The surface this nanobody covers on the UspA domain protein from Methanosalsum is a largely hydrophobic strand, flanked by helices rich in charged side chains and by a loop bearing a tryptophan. All structures and binding effects described here are computed predictions, not laboratory measurements.

Target sequence: MEKSFFKKIVIATDGSDNSKYAVETGIKIAGSMGASVDAVHVIHAAWETEVDSELRDEAEKIVGYVEEKGNKENVSVEGVILIGNPAEMLIDYAQKKDADLIVMGTKGMSGIKRFMLGSVAENVVRHSKKPVMVVPKI

Starting nanobody: QVQLVETGGGLVQAGGSLRLSCATSGFISDILREGWYRQAPGKERELVASIIFGDTPKYADSVKGRFTISRDNAKNTISLEMNSLKPDDTAVYYCNILDFRRRLKSNWGQGTQVTVSS

Backbone model:
């Protein structure tokens, strides 16, 4: 058996169809390397009191999707819900957990056929001290 | 249950210094954010200084260079060292902890009054 050099991968997800391509790619990478996954969703809010029950329920569904994907692929996935600026929280979380890789998607195409790097992904790529993989929509 | 107790407030002359302390007790598993907030009469509560994930301090622009936040893990305390105090710093100061494994439950202390006279 090959020895893994990656131990922890952070998969960032907002529950969008675009992020699901990043989830699938991240899970496959983790499975091939024997890495564990933290599936991170950031609720964009300054205060926890700004997060109502619908936002919390949606966040649970978003990270739960990745946990289910991991179970099907025999990959350890822990769902994590954060509050704050999405790029800042993803960068800080990956640093705190000493992640080996951040996997995230691009901004979705909203009826326009072009690809854009969203502001969260741009800031993470620009400021992360950890490797970042940006996975486009097919 | 987490309990937070602030100490160190009081009356000080402009240009002076104070050190606030927040004693934490109870079970805390995973801290997302911990810090100091303040509320002046007639104003909304605002962030003063916070520690993200135990080691990334952030400060409001109005206090940068004058205030320093720190955590003592051995004593379970969060401190705010306030230097070069101004009358505009007059407020009730609260400490706060947000635990991301406990359904993002926020924990607040009772507050300590800081009054800066000219």

Numbering runs sequentially along each chain, without an antibody scheme. At the start, the binder's L32, F53, F100 and L104 cover the target's V80 to I83 strand, while its framework residues Y37 and W108 rest against the target's W47. Every design edits the template, meaning the best binder so far.

What happens with I to K at position 52 and L to D at position 98? Predicted binding is weaker. In the template, I52 grazes the target's M89 and D92, and L98 lies against its E48. The design cannot be placed reliably, but an aspartate beside E48 could repel it.

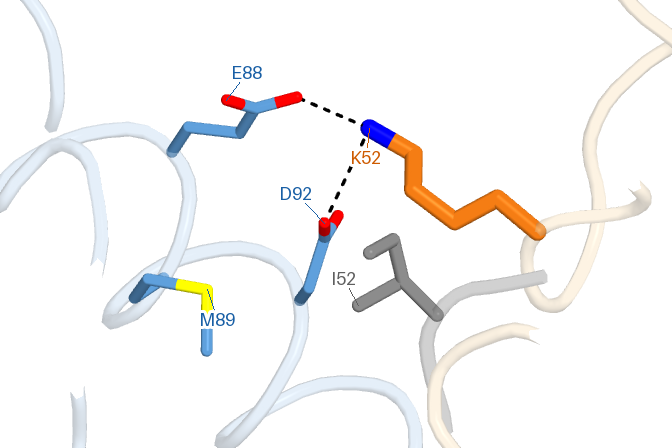
I to K at position 52 near the target's E88, M89 and D92, with the old side chain gray, the new one orange and target residues blue. These views use one predicted model apiece and draw its polar contacts as dashes; the text goes by what most predictions agree on, which may be fewer bonds.

How do I to P at position 52 and R to I at position 101 fare? The design underperforms in silico, with no dependable binding mode. Isoleucine cannot keep R101's salt bridge to the target's E78, although it removes a positive charge near the target's K97. Proline may also distort CDR2.

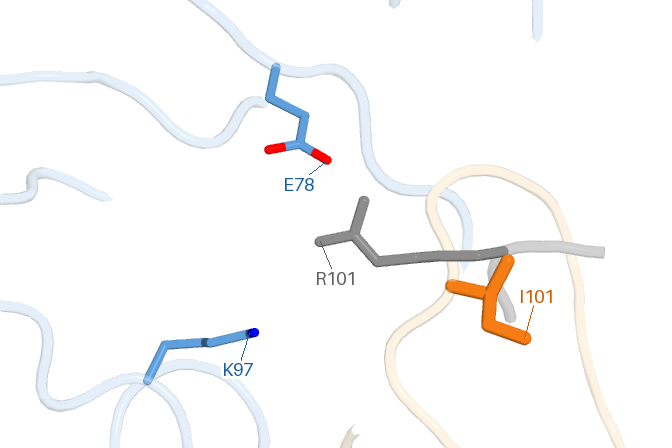
R to I at position 101, with the target's E78 and K97.

What about D to N at position 30 with L to Y at position 32? The pair is predicted to be damaging. In CDR1, D30 only brushes the target's K97, whereas L32 sits on its L82. The new arrangement is uncertain, though tyrosine may be too large for that spot.

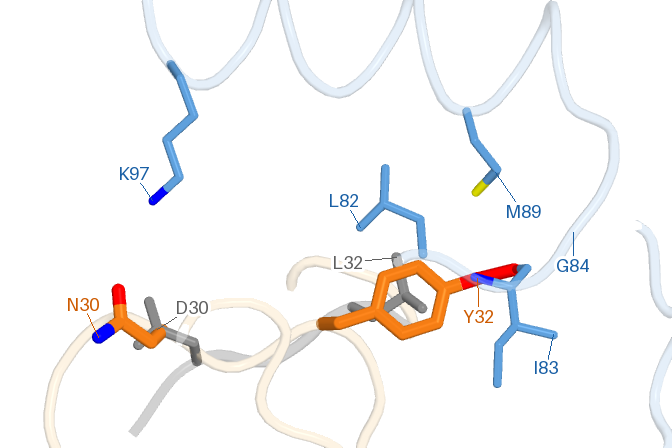
L to Y at position 32 and D to N at position 30, with the target's L82, M89 and K97.

What follows from F to N at position 100 and L to I at position 104? This design is inferior by the score and has no settled placement. F100 covers the target's V80 and L82, and L104 its I81 and I83. A small, polar asparagine plausibly gives up hydrophobic cover, but the edits are not separated.

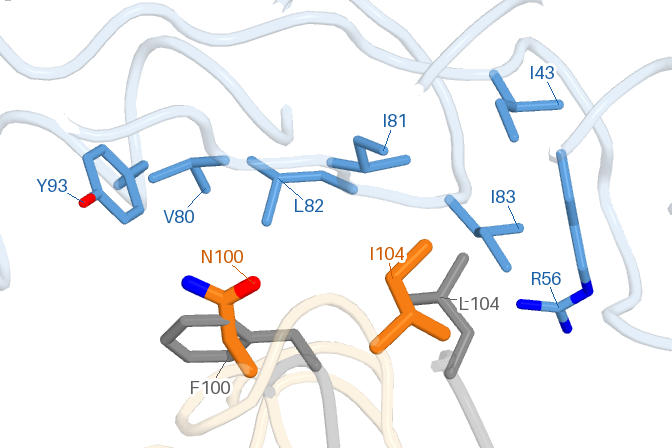
L to I at position 104 and F to N at position 100, with the target's V80 to I83.

How does the binder respond to R to G at position 101 and L to P at position 104? Predicted binding is far stronger, and this becomes the template. Position 101 trades its salt bridge with the target's E78, and its closeness to K97, for a backbone-to-backbone hydrogen bond with I81. P104 keeps the contacts with I81 and I83 and adds a backbone hydrogen bond to the target's R56.

Nearby, the binder's F100 reaches K97, R102 meets G79 and R103 pairs with E60, while F53 loses a backbone hydrogen bond to K96. Flexible glycine and rigid proline may together shape CDR3 to fit the strand.

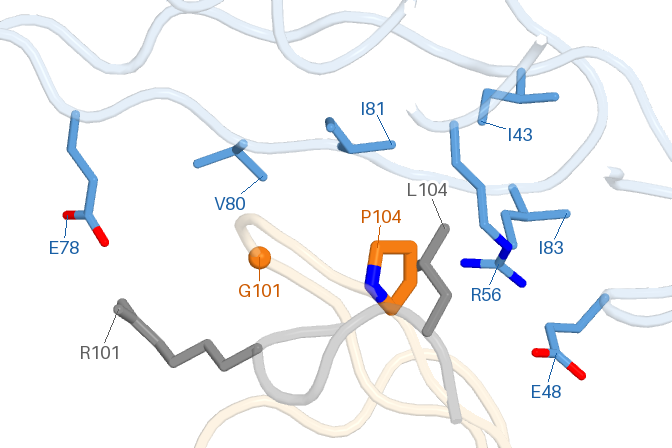
L to P at position 104 and R to G at position 101, with the target's R56, E78, I81 and I83.

What is the effect of T to R at position 56 and F to Y at position 100? They are predicted to be advantageous, and both are carried forward. Y100 keeps phenylalanine's contacts with the target's V80, L82, Y93 and K97 and adds a hydrogen bond to K97, as suits a ring with a polar tip. Position 56 makes no lasting contact in either model, though its contribution cannot be excluded.

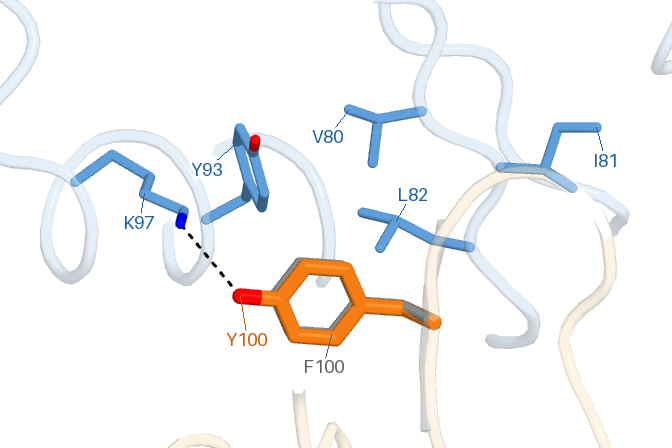
F to Y at position 100, with the target's V80, L82, Y93 and K97.

How do I to L at position 52 and G to F at position 101 compare with the template? They are far inferior by the score, and no reliable complex emerges. The edit at 52, beside the target's M89 and D92, is conservative. Suspicion falls more on phenylalanine, which may obstruct the backbone pairing with the target's I81.

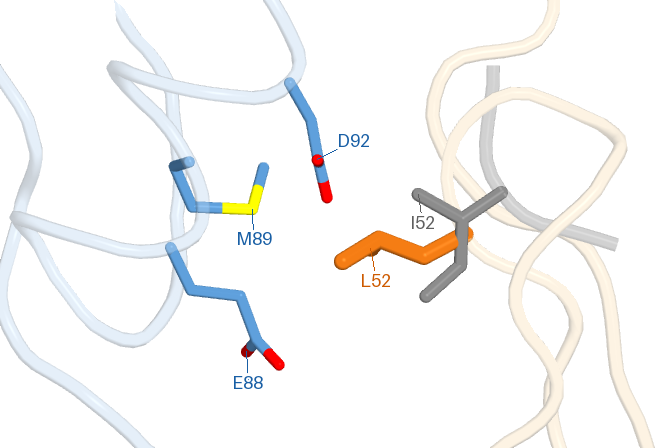
I to L at position 52, with the target's E88, M89 and D92.

What comes of L to W at position 32 and F to M at position 53? Predicted binding is much weaker, with the placement unresolved. L32 fits against the target's L82 and M89, and F53 spans L82, D92, Y93 and K96. Tryptophan may crowd the first site, while methionine lacks a flat ring for the second.

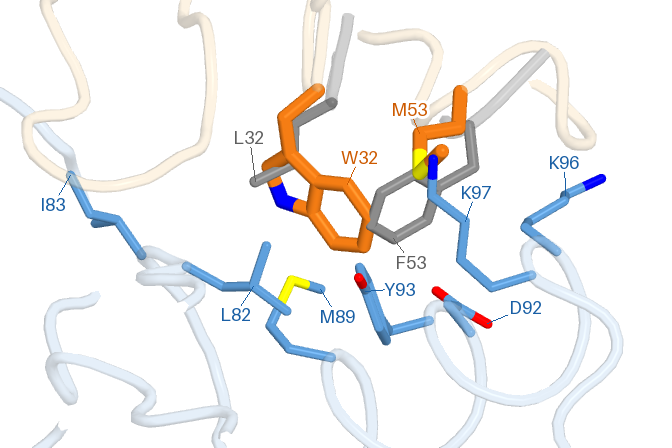
L to W at position 32 and F to M at position 53, with the target's L82, M89, Y93 and K96.

Where do G to L at position 101 and R to Y at position 103 lead? The design underperforms badly in silico and cannot be positioned with confidence. Tyrosine cannot reproduce R103's salt bridge to the target's E60, and leucine adds bulk where glycine pairs with I81. Either could be responsible.

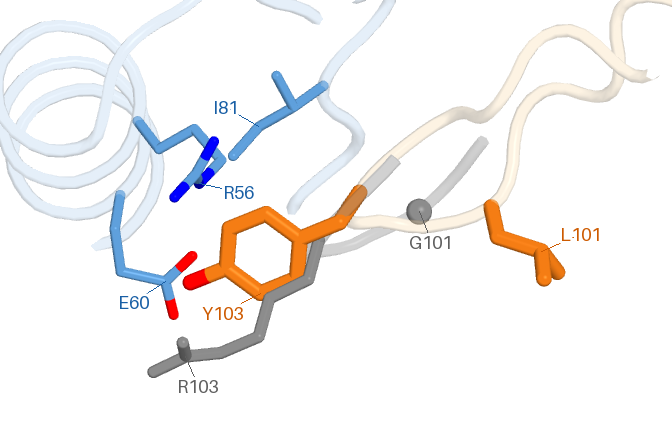
R to Y at position 103 and G to L at position 101, with the target's R56, E60 and I81.

What of L to D at position 32 with F to Y at position 53? The combination is predicted to be very damaging. There is no trustworthy model of its contacts, but aspartate would put a charge where leucine meets the target's hydrophobic L82 and M89. The effect of a hydroxyl on F53, near the target's D92 and K96, remains unknown.

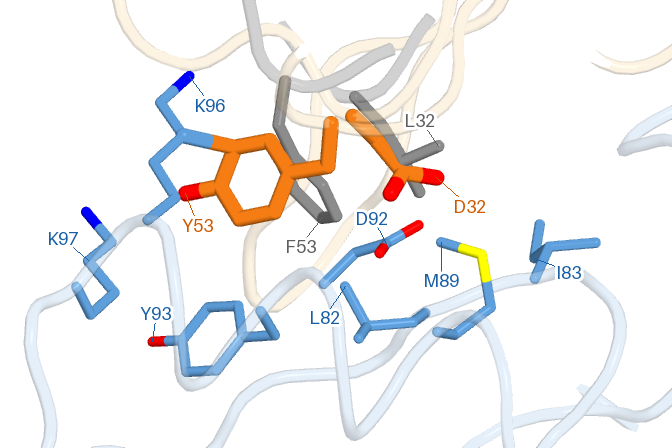
F to Y at position 53 and L to D at position 32, with the target's L82, M89, D92 and K96.

How do L to I at position 32 and S to A at position 106 turn out? Predicted binding is weaker. I32 still meets the target's L82 and M89, and A106 still meets E48. The binder's R102 leaves G79, but its R45 gains W47, and its I52 and R56 gain D92, the latter through a salt bridge. These contacts do not explain the decline.

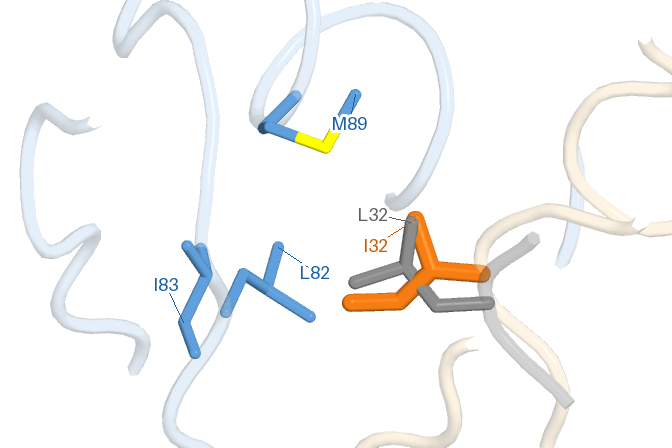
L to I at position 32, with the target's L82, I83 and M89.

What results from D to N at position 30 and S to G at position 106? The design outperforms the template in silico and replaces it. Position 30 loses its faint contact with the target's K97, and position 106 goes from resting on E48 to skimming it, so the contacts offer no clear reason. Since N30 is tolerated here, tyrosine at 32 looks the likelier cause of their earlier joint loss.

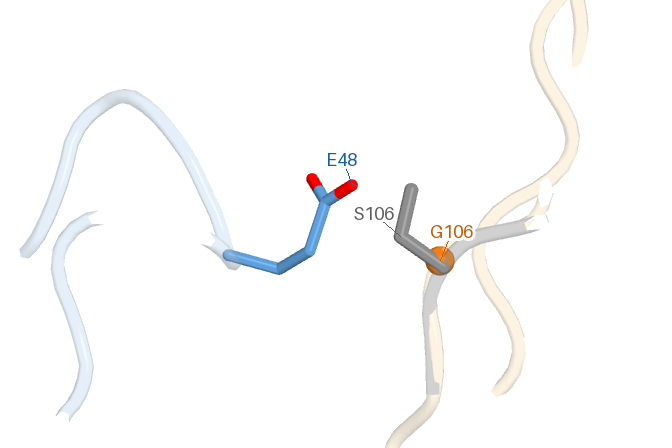
S to G at position 106, with the target's E48.

How are P to I at position 57 and N to R at position 107 received? The result is superior by the score and becomes the template. Position 57 has no persistent target contact before or after, and R107 newly grazes the target's E48. Added positive charge may suit this acidic area, but that is only an inference.

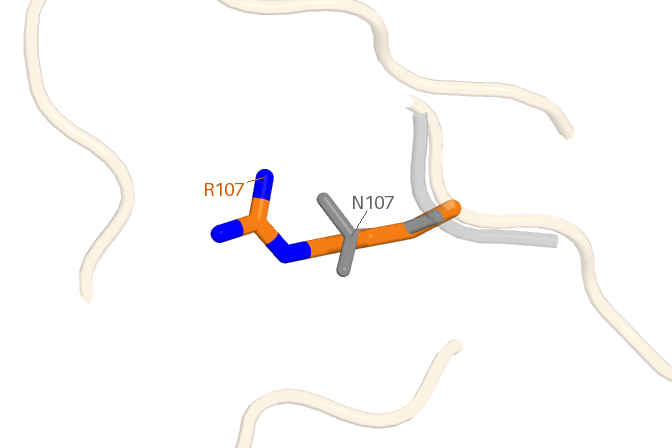
N to R at position 107, with no target residue close enough to be drawn.

What happens with G to R at position 101 and P to L at position 104? Restoring these starting residues makes predicted binding far weaker. R101 regains the target's E78 but sits near K97 again and loses the backbone bond to I81. L104 keeps proline's contacts and adds L82, yet the binder's L32, L98 and Y100 lose packing against M89, I83 and K97, respectively. The glycine and proline pair seems to help seat the wider interface.

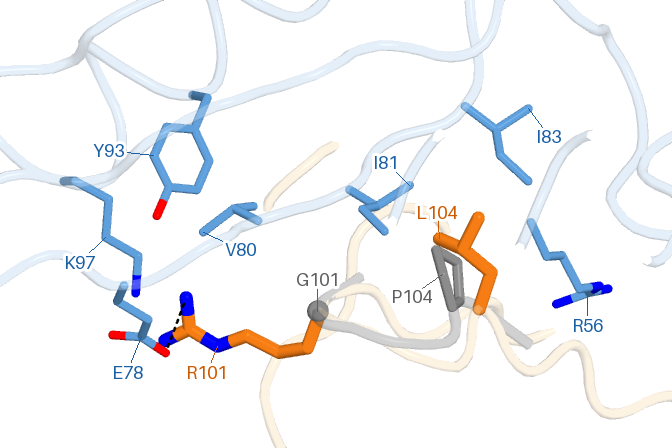
P to L at position 104 and G to R at position 101, with the target's R56, E78, I81 and K97.

What do R to Y at position 56 and P to D at position 104 do? They are predicted to be severely damaging, and the binding mode becomes uncertain. In this template the binder's R56 forms salt bridges with the target's E88 and D92, which tyrosine cannot make. Aspartate would also bring a charge against the target's I81 and I83.

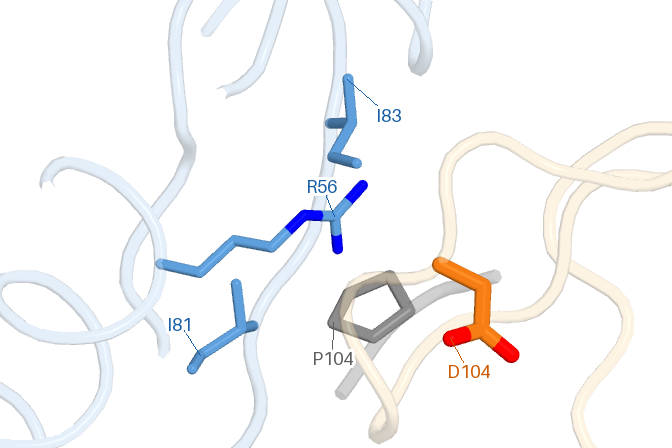
P to D at position 104, laid onto the earlier design's pose, with the target's R56, I81 and I83.

How does a design with F to L at position 53 and R to M at position 103 perform? It is inferior by the score. L53 keeps the target's D92, Y93 and K96 and gains a backbone hydrogen bond to K96, but no longer reaches L82. Uncharged M103 loses the salt bridge to E60. Both losses could contribute.

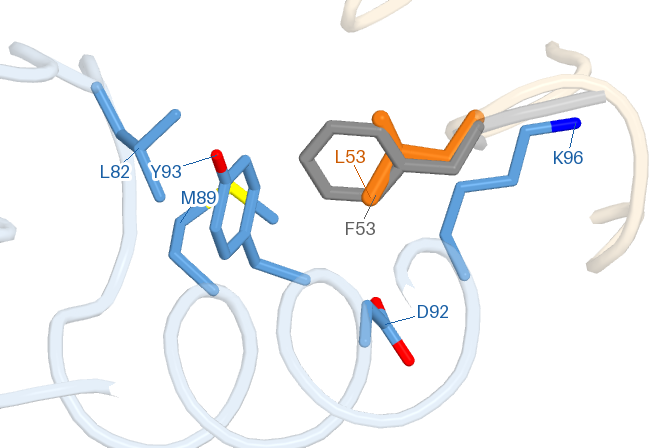
F to L at position 53, with the target's L82, D92, Y93 and K96.

What is the outcome of R to N at position 102 and R to K at position 107? Predicted binding is much weaker. R102 bridges to the target's E60 and E67 and lies against G79, whereas the short, neutral N102 only brushes E60 and I81. K107 grazes E48 just as arginine does, so the lost salt bridges are the likelier cause.

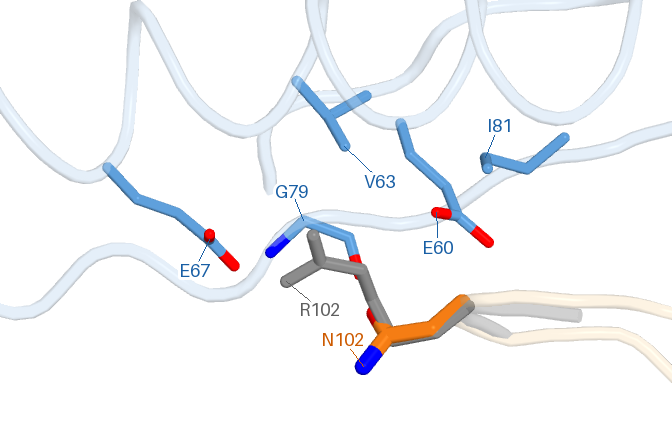
R to N at position 102, with the target's E60, E67, G79 and I81.

The best design overall carries N30, R56, I57, Y100, G101, P104, G106 and R107. It is far superior to the start by the score, and its interface is modelled with confidence.

Final nanobody: QVQLVETGGGLVQAGGSLRLSCATSGFISNILREGWYRQAPGKERELVASIIFGDRIKYADSVKGRFTISRDNAKNTISLEMNSLKPDDTAVYYCNILDYGRRPKGRWGQGTQVTVSS

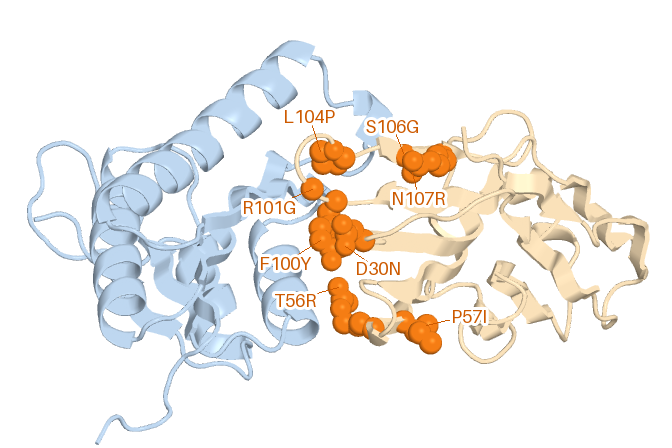
The final complex, with the target pale blue, the binder pale orange and side chains that differ from the start as orange spheres.

The predictions favor a binder that covers the target's V80 to I83 strand with hydrophobic groups and pairs with its backbone. That means glycine at 101 together with proline at 104, tyrosine at 100 reaching the target's K97, and leucine at 32 and phenylalanine at 53 on its L82. Around this core, they favor arginines at 102 and 103 facing the target's E60, with 102 also reaching E67, and arginine at 56 facing E88 and D92. The binder's L98, Y37 and W108 complete the interface around the target's W47 and E48.

The predictions argue against large side chains at 101, against aspartate or bulky rings at 32, against aspartate at 104, and against neutralizing those three arginines. Because every design changes two positions, these preferences are firmer for the combinations than for any single residue.